# Editing an antibody Fv against the regulator BH0655

A tyrosine on a helix, surrounded by lysines and arginines, marked this site on BH0655, an uncharacterized HTH-type transcriptional regulator from Halalkalibacterium halodurans. The site also took in a helical phenylalanine, neighbouring strands and a loop bearing consecutive prolines.

Target sequence: MSMAEYKGKVKNIQDTPFGYTLSLIGGKWKMVIIYLLAEDQPIRFKELKRQIGTITYKTLSSQLKELEADGLVKRKEYPQVPPKVEYSLTDKAGTLLPILEELCEWGVKNQNN

Starting antibody Fv: VH: QVELVQSGAEVKKPGESLKISCKGSGYDFTEYDIGWVRQAPGKGLEWMGEISPKSGYTEYSPSFQGQVTISADKSISTAYLQWSSLKASDTAMYYCARDLGRGISLAYWGQGTLVTVSS VL: DIALTQPASVSGSPGQSITISCTGTSSVKLDEDLLSWYQQHPGKAPKLMIYEASKRPSGVSNRFSGSKSGNTASLTISGLQAEDEADYYCSSIDDIIDAMVFGGGTKLTVL

Computed backbone of the complex, before any changes:
């Protein structure tokens, strides 16, 4: 769906389907988190932080809470001693993976120009 | 039971090297980070850094970056804290600790290794 | 330069409740998920008493409770007992260095 179809009719870009999608996965970190989970789920918080490399503890904590609240990430606490907490994708987030693949393909075509 | 057993007390002179150890048992050593905490005599706790035994990834507090080396040998479930040249100010109790697996909550602690550096 | 501020000492009598505070400074915005409390008896290693601001590990008495309001964490000990006499440390993440820091510690005396 092109941005041109919405430009002339929309008071607020956030009320478009594109705006909705950005509200869920926009920003620096959420698509990165989803991508890494697709490769390595289930994964613990510190291992995810380490794989991203540049994210802070506080930022990762808040990003995961938002992704969980938006129904894209599941947080599971195992009743171990001590407890183990792992993160994985929901089925809804799984439907984003083909889109992330297209972003990666665009990157392949453009990163070495 | 999860246990962290540290090497014995050390008495050293300034300029000497030292490597102290922390052996973990009762759990999968590779699944949890090992952190090191210093406590100078009569003082509070200071986080020094940590290691992931699985990947070898280390993180250091800025106060200790370049001052010590943290390492691990996962084949024998052991983490290490090492100085190339000790200073008198390195006199302290050193604890290794394992997190809960979620982050920075240090759930299991070694008994401590007292390091005394005096001329 | 202190990332987490704790009172130097608190005291109470057996059976009373006491509260130890831990306030983040400009470099620490307390996050419930990253906030812990430790107890240390003289000559002993620290023991984790509270994690994730309010959760107790297995084996920790329900007399110990934790909470957070704004940028201040609280450890409350109810039914104070002689064995509660110890040093208590909070810990969190320092936002500037992105690493664990401890508070300066609070000595609890049971009178």

Structures and outcomes alike were computed rather than measured, with each edit judged by how a predictive model rated the interface. Binder residues are labelled heavy or light, and all others belong to the target. Numbering is sequential along each chain and follows no antibody scheme.

In the starting design, that tyrosine, target Y57, lay against heavy I104, light L34 and light I93. Acidic binder residues paired with target R44, K46, K49, R50, K58, K65 and R75, while heavy L100, heavy Y108 and light Y51 met the proline loop. Each step was made on, and compared with, the best design so far, called the reference.

1. Heavy E31D ranked about level with the starting design. The glutamate in CDR-H1 had held target R44 through a backbone hydrogen bond and a salt bridge, and the shorter aspartate kept only the hydrogen bond. Heavy D33 turned from target K46 and R50 to R44, so the acids appeared to trade partners with no net benefit. The edit was not kept.

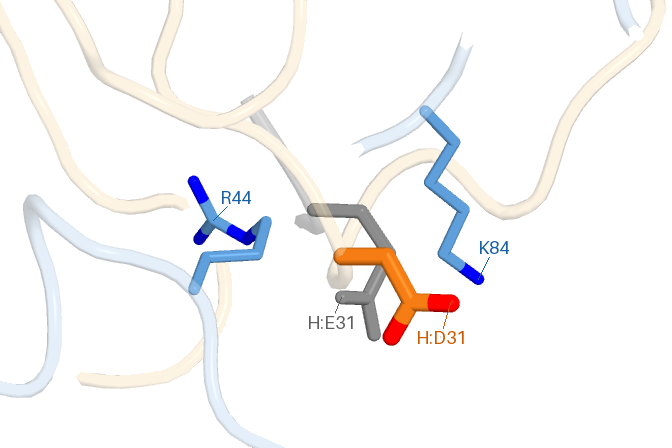
Heavy E31D is shown with target R44 and K84, the old side chain in gray, the new one in orange and target residues in blue. The close-ups each come from a single predicted structure, whose polar contacts are dashed; the text counts only contacts that most of the models share.

2. Heavy D28T left the ranking essentially unchanged and was set aside. Neither side chain at this CDR-H1 position made a lasting contact with the target, which probably explained why the charge was dispensable. Elsewhere, light E32 gained a salt bridge to target K65 and light D33 lost its hydrogen bond to target S61.

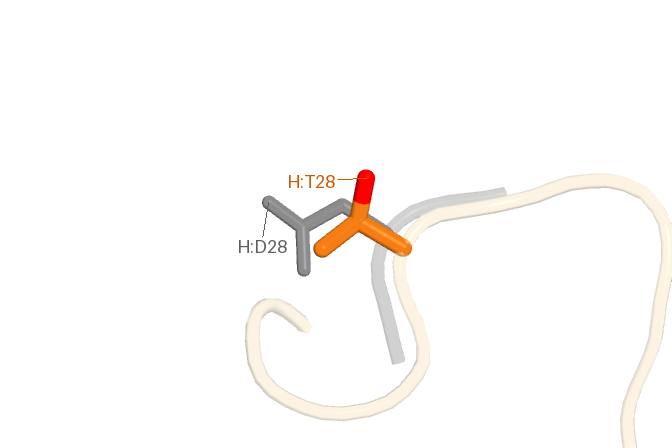
Heavy D28T is shown with no target residue close enough to draw.

3. Heavy R102Q also ranked alongside the reference. The CDR-H3 arginine had rested on target V85, close to the like charge of R75. Glutamine removed that apparent repulsion, kept V85, reached F45 and hydrogen-bonded to Y87. However, heavy E31 let go of target R44 and heavy D33 of target R50, which may have offset the gains. The starting design remained the reference.

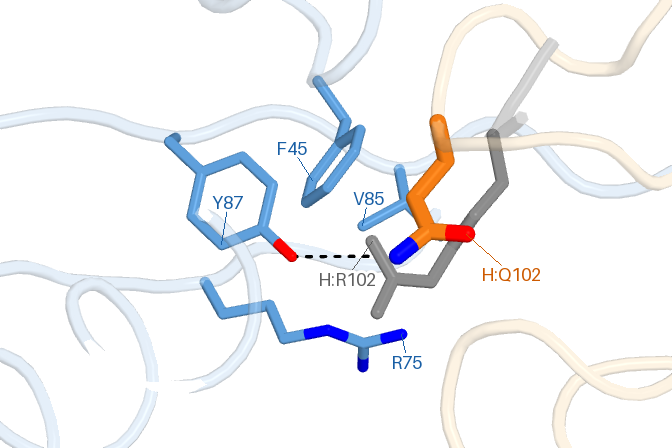
Heavy R102Q is shown with target F45, R75, V85 and Y87.

4. Heavy E31W, heavy R102L and light D98W together ranked lower and were dropped. The complex could not be modelled with confidence, so the new contacts were unknown. Heavy E31 had paired with target R44, and light D98 in CDR-L3 with target K49. Bulky tryptophans plausibly suited those basic partners poorly, but no single edit could be blamed.

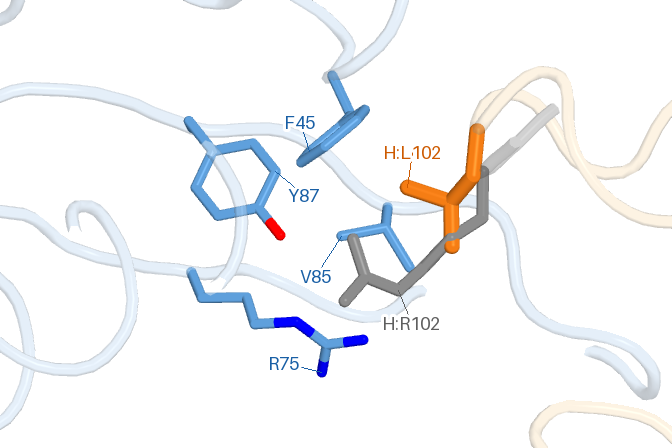
Heavy R102L is shown with target F45, R75, V85 and Y87.

5. With heavy E31Y, heavy E50W and light D98S, the design ranked far lower and was discarded. These edits removed the acids that had paired with target R44, K46 and K49, respectively, including the CDR-H2 glutamate. Poorer charge matching was a reasonable inference, although the binder's placement was too uncertain to show what the replacements did.

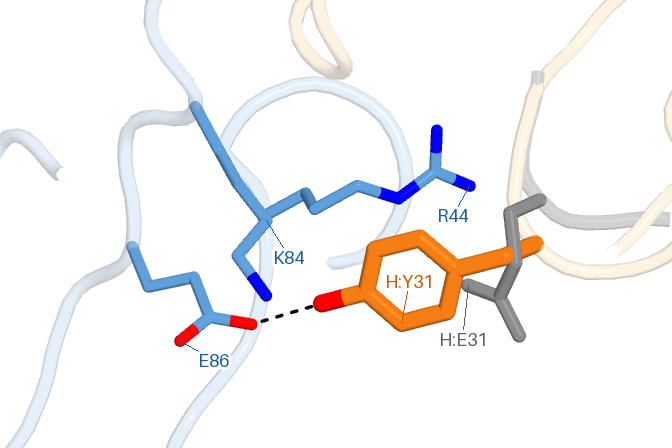
Heavy E31Y is shown with target R44, K84 and E86.

6. Heavy D99E ranked higher and became the reference. The CDR-H3 aspartate had only grazed target K46, whereas glutamate, longer by a methylene, formed a salt bridge with R44 in place of heavy E31. Further along the loop, heavy G101 gained a backbone-to-backbone hydrogen bond with target V85, and heavy R102 paired with target E77. The benefit may have come from both longer reach and a better seated loop.

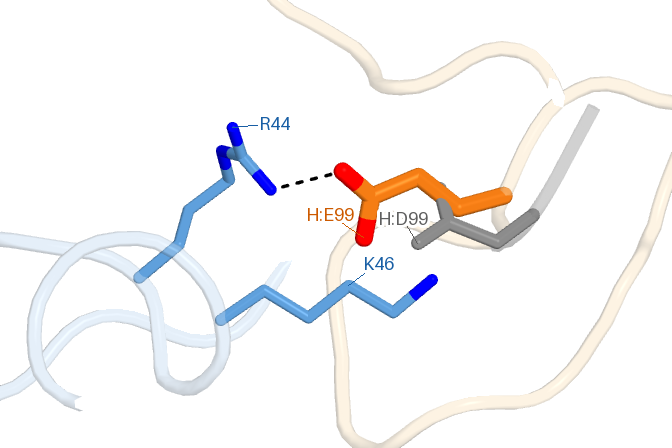
Heavy D99E is shown with target R44 and K46.

7. The combination of heavy Y32A, heavy Y108M and light D98T ranked lower and was not kept. Light D98 had paired with target K49, touched T56 and hydrogen-bonded to the Y57 backbone, but threonine merely brushed Y57. Heavy M108 lost the tyrosine's contact with target P82, while heavy position 32 was marginal before and after. Heavy E99 also parted from target R44. Any of these losses could have contributed.

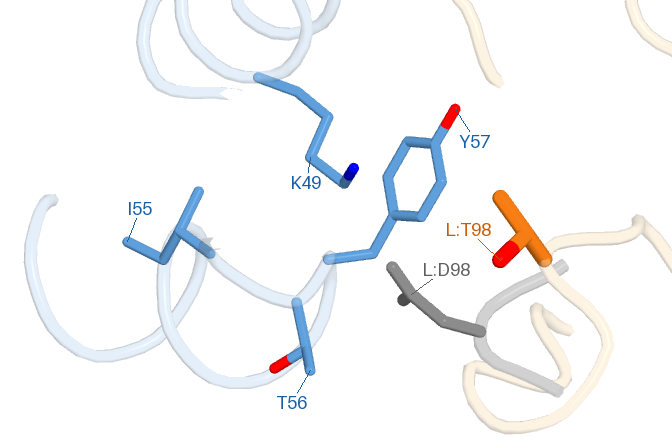
Light D98T is shown with target K49, I55, T56 and Y57.

8. Light L34F ranked higher and was carried forward with heavy D99E. Leucine in CDR-L1 had lain against target F45 and Y57, and phenylalanine kept both while extending to K58 and S61. The broader ring seemed to cover this partly aromatic patch more fully, enough to outweigh hydrogen bonds lost elsewhere to target Y57 and S61.

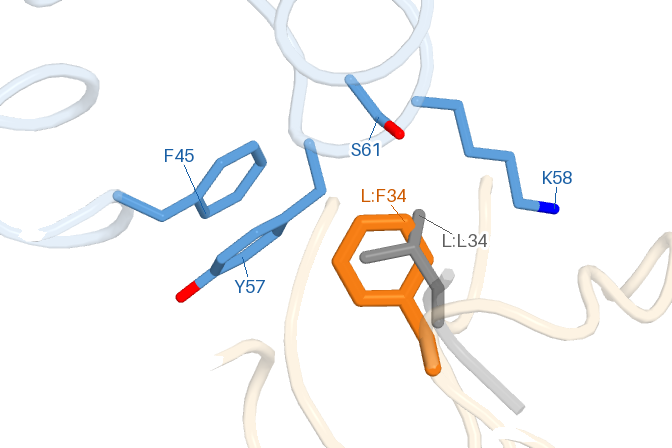
Light L34F is shown with target F45, Y57, K58 and S61.

9. Light I93Y ranked far lower, so the isoleucine stayed. This CDR-L3 residue had simply rested on target Y57. Tyrosine also reached K58 and hydrogen-bonded to T56 and the Y57 backbone, so its own contacts did not explain the fall. Its bulk may have shifted the binder, since heavy L100 left target P82 and heavy R102 lost its bond to the target P83 backbone.

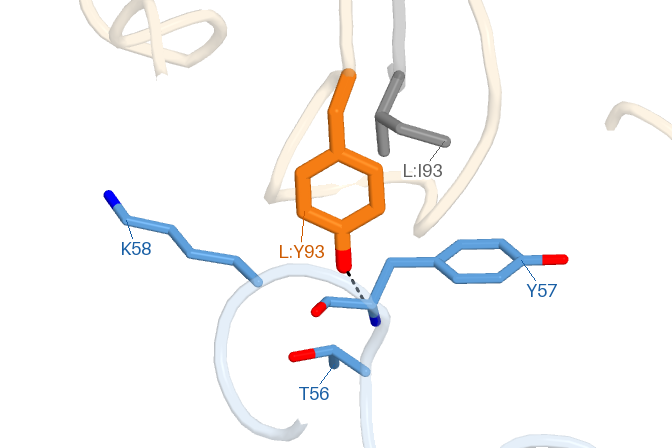
Light I93Y is shown with target T56, Y57 and K58.

10. Pairing heavy E99Y with heavy R102S made no clear difference to the ranking, and neither was kept. The tyrosine leaned on target K46 instead of bridging to R44. The serine retained target V85 and escaped the like charge of R75, but gave up E77 and the P83 backbone. Heavy E31 and heavy Y32 took over target R44, perhaps compensating.

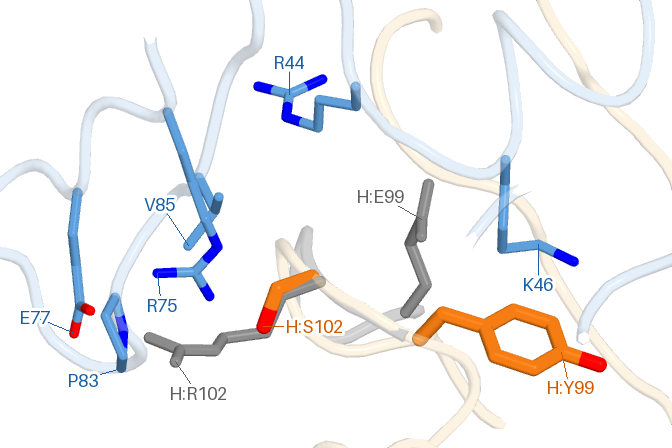
Heavy R102S and heavy E99Y are shown with target R44, K46, R75, E77, P83 and V85.

11. Heavy Y32A, heavy E59F and light D33Y ranked lower as a set and were dropped. Light D33 in CDR-L1 had hydrogen-bonded to target S61 and paired with K65, whereas tyrosine only lay against K65 and R75. Heavy A32 lost a hydrogen bond to target Q80, and heavy F59 found no stable partner. Losing polar contacts was a likely cost, though CDR-H3 contacts changed too.

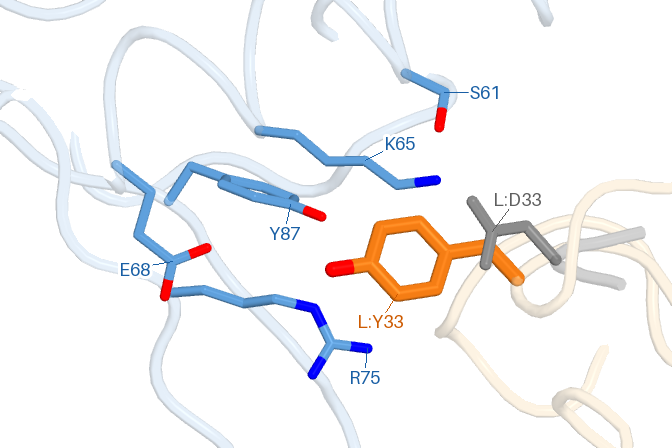
Light D33Y is shown with target S61, K65, E68, R75 and Y87.

12. Heavy G101D, heavy R102Y and heavy I104L ranked higher, and all entered the reference. Where glycine had bonded to the target V85 backbone, aspartate paired with R44 and hydrogen-bonded to the backbone of F45 and K46, presumably through amide groups, which suit a carboxylate. Tyrosine removed the positive charge near target R75, covered F45, S61 and V85, and hydrogen-bonded to S61. Leucine kept target Y57 and added K46, to which heavy E99 also switched. The credit belonged to these CDR-H3 edits jointly.

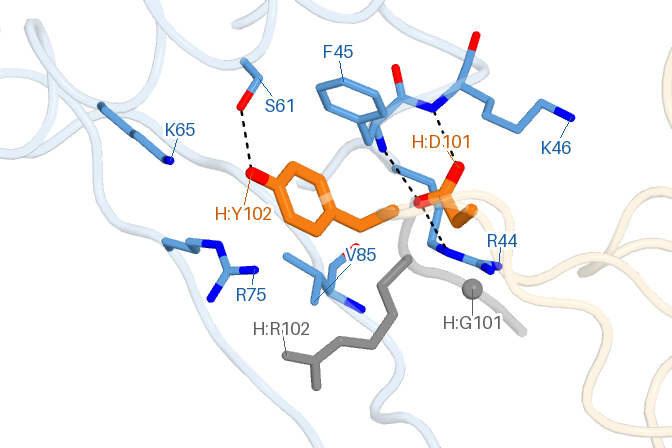
Heavy R102Y and heavy G101D are shown with target R44, F45, K46, S61, K65, R75 and V85.

13. Light F34D sent the design far lower in the ranking, and phenylalanine was retained. Aspartate formed a salt bridge with target K58 but surrendered the ring's packing across F45, Y57, K58 and S61. Heavy D101 also came away from target F45. Even on so basic a surface, this spot appeared to need nonpolar bulk more than an opposite charge.

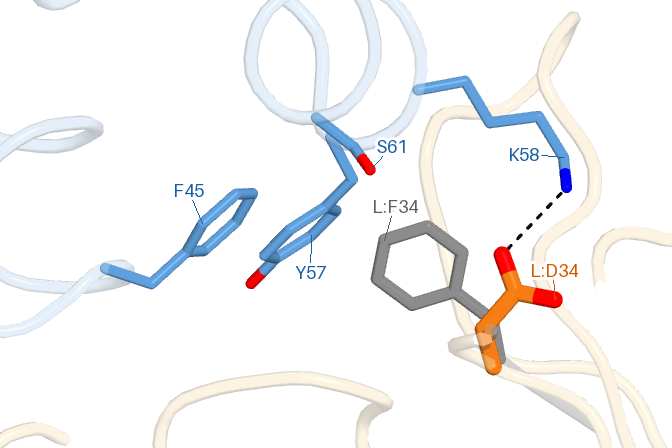
Light F34D is shown with target F45, Y57, K58 and S61.

14. Heavy E31D with heavy A107D ranked slightly higher, giving a new reference. Heavy D31 preserved the glutamate's backbone hydrogen bond to target R44 and salt bridge with K84. Heavy D107 in CDR-H3 only skimmed target P82, where alanine had sat more closely. Heavy E59 gained a hydrogen bond to target Y57 as light D33 lost its own to target S61. The contacts did not clearly explain the small gain.

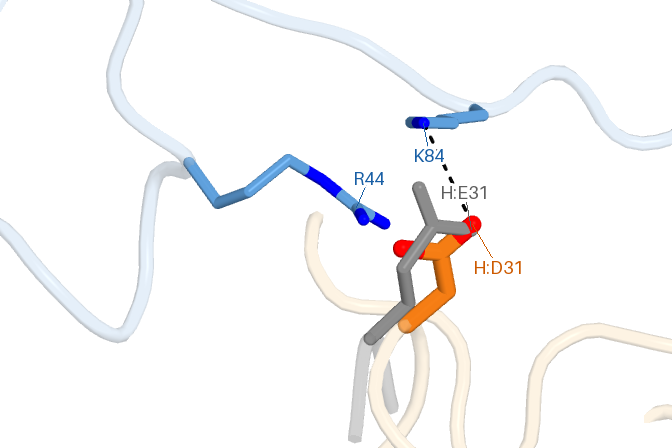
Heavy E31D is shown with target R44 and K84.

15. Light F34W, light Y51F and light D98I ranked lower and were set aside. Tryptophan kept target F45 and Y57 but, despite its size, lost K58 and S61. Light F51, in the framework, met target V81, P82 and P83 just as tyrosine had. Isoleucine could reproduce neither the salt bridge to target K49 nor the bond to the Y57 backbone. The contacts pointed to light positions 34 and 98 without separating their effects.

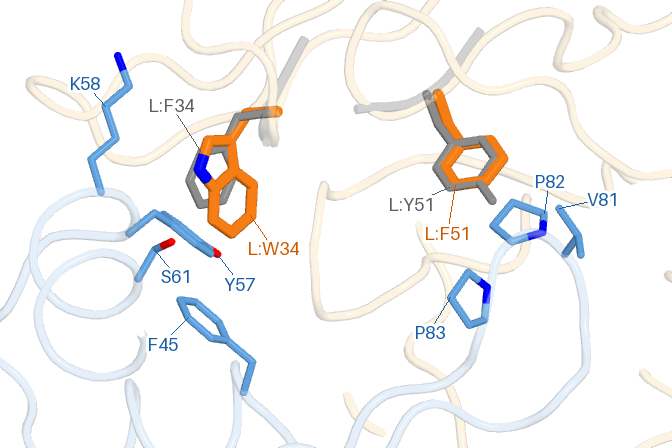
Light F34W and light Y51F are shown with target F45, Y57, K58, S61, V81, P82 and P83.

16. Heavy D101Y ranked slightly lower, leaving the aspartate in place. Tyrosine abandoned the hydrogen bonds to the target F45 and K46 backbone and lay along R44, K84, V85 and E86 instead. That alternative packing, with a new salt bridge from heavy D33 to target R44, may have kept the penalty small.

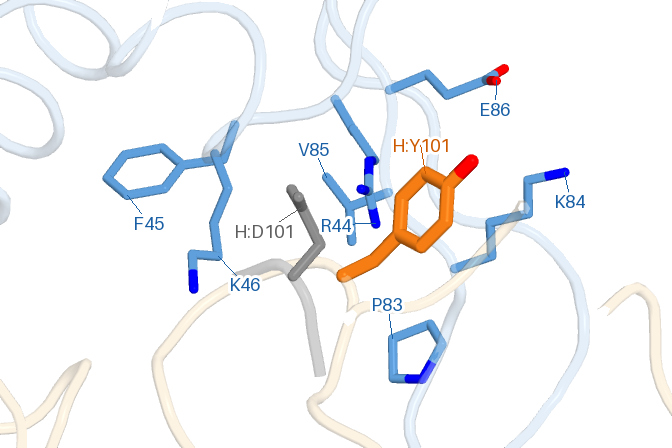
Heavy D101Y is shown with target R44, F45, K46, P83, K84, V85 and E86.

17. A design carrying heavy Y32D, heavy Y102M and heavy L104A ranked lower and was not kept. The aspartate exchanged a hydrogen bond to target Q80 for a salt bridge with R44. Methionine held target F45 but lost S61 and V85, and alanine fell short of K46 and Y57. Thinner packing by CDR-H3 was a plausible cause, though the edits were not tested separately.

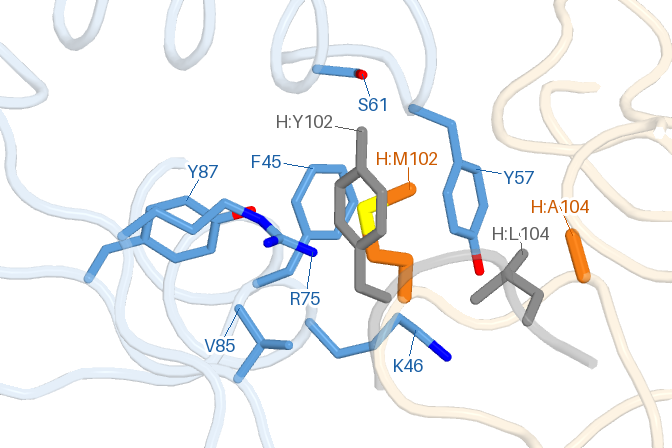
Heavy Y102M and heavy L104A are shown with target F45, K46, Y57, S61, R75, V85 and Y87.

The best design overall came from step 14. It carried heavy E31D, D99E, G101D, R102Y, I104L and A107D together with light L34F. It ranked far higher than the start, and its interface was predicted with confidence.

Final sequence: VH: QVELVQSGAEVKKPGESLKISCKGSGYDFTDYDIGWVRQAPGKGLEWMGEISPKSGYTEYSPSFQGQVTISADKSISTAYLQWSSLKASDTAMYYCARELDYGLSLDYWGQGTLVTVSS VL: DIALTQPASVSGSPGQSITISCTGTSSVKLDEDFLSWYQQHPGKAPKLMIYEASKRPSGVSNRFSGSKSGNTASLTISGLQAEDEADYYCSSIDDIIDAMVFGGGTKLTVL

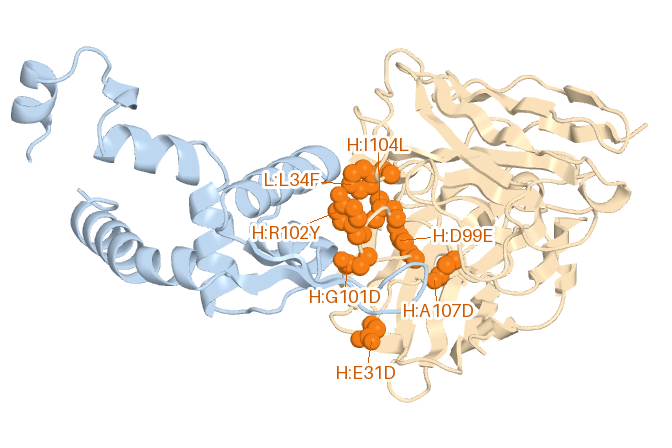
The whole final complex is shown with the target in pale blue, the binder in pale orange and side chains that differ from the start as orange spheres.

Against this target, the predictions favored a nonpolar centre edged with acids. At the centre, light F34, light I93, heavy Y102 and heavy L104 covered the patch around target F45 and Y57. The clearest preference was for phenylalanine at light 34, which outranked both leucine and aspartate in single edits. Heavy Y102 and heavy L104 were supported only as part of a group. To one side, heavy L100 and light Y51 gave the target's proline loop a nonpolar surface to rest on.

Around that centre, the favored design placed heavy D31 at target K84, and heavy D33, heavy E50 and heavy E99 at target K46. Light D33, light D95 and light D98 met target K65, K58 and K49, respectively. Heavy D101 and light D98 also hydrogen-bonded to the target's backbone, although aspartate at heavy 101 was only slightly preferred to tyrosine.

Among single edits, the predictions most strongly disfavored an acid at light 34 and a bulky tyrosine at light 93, even though each made new polar contacts. Every design that replaced light D98 or heavy Y32 also ranked lower, always alongside other edits. Overall, they favored keeping acids at the basic rim and fitting the centre with nonpolar or aromatic side chains of suitable size.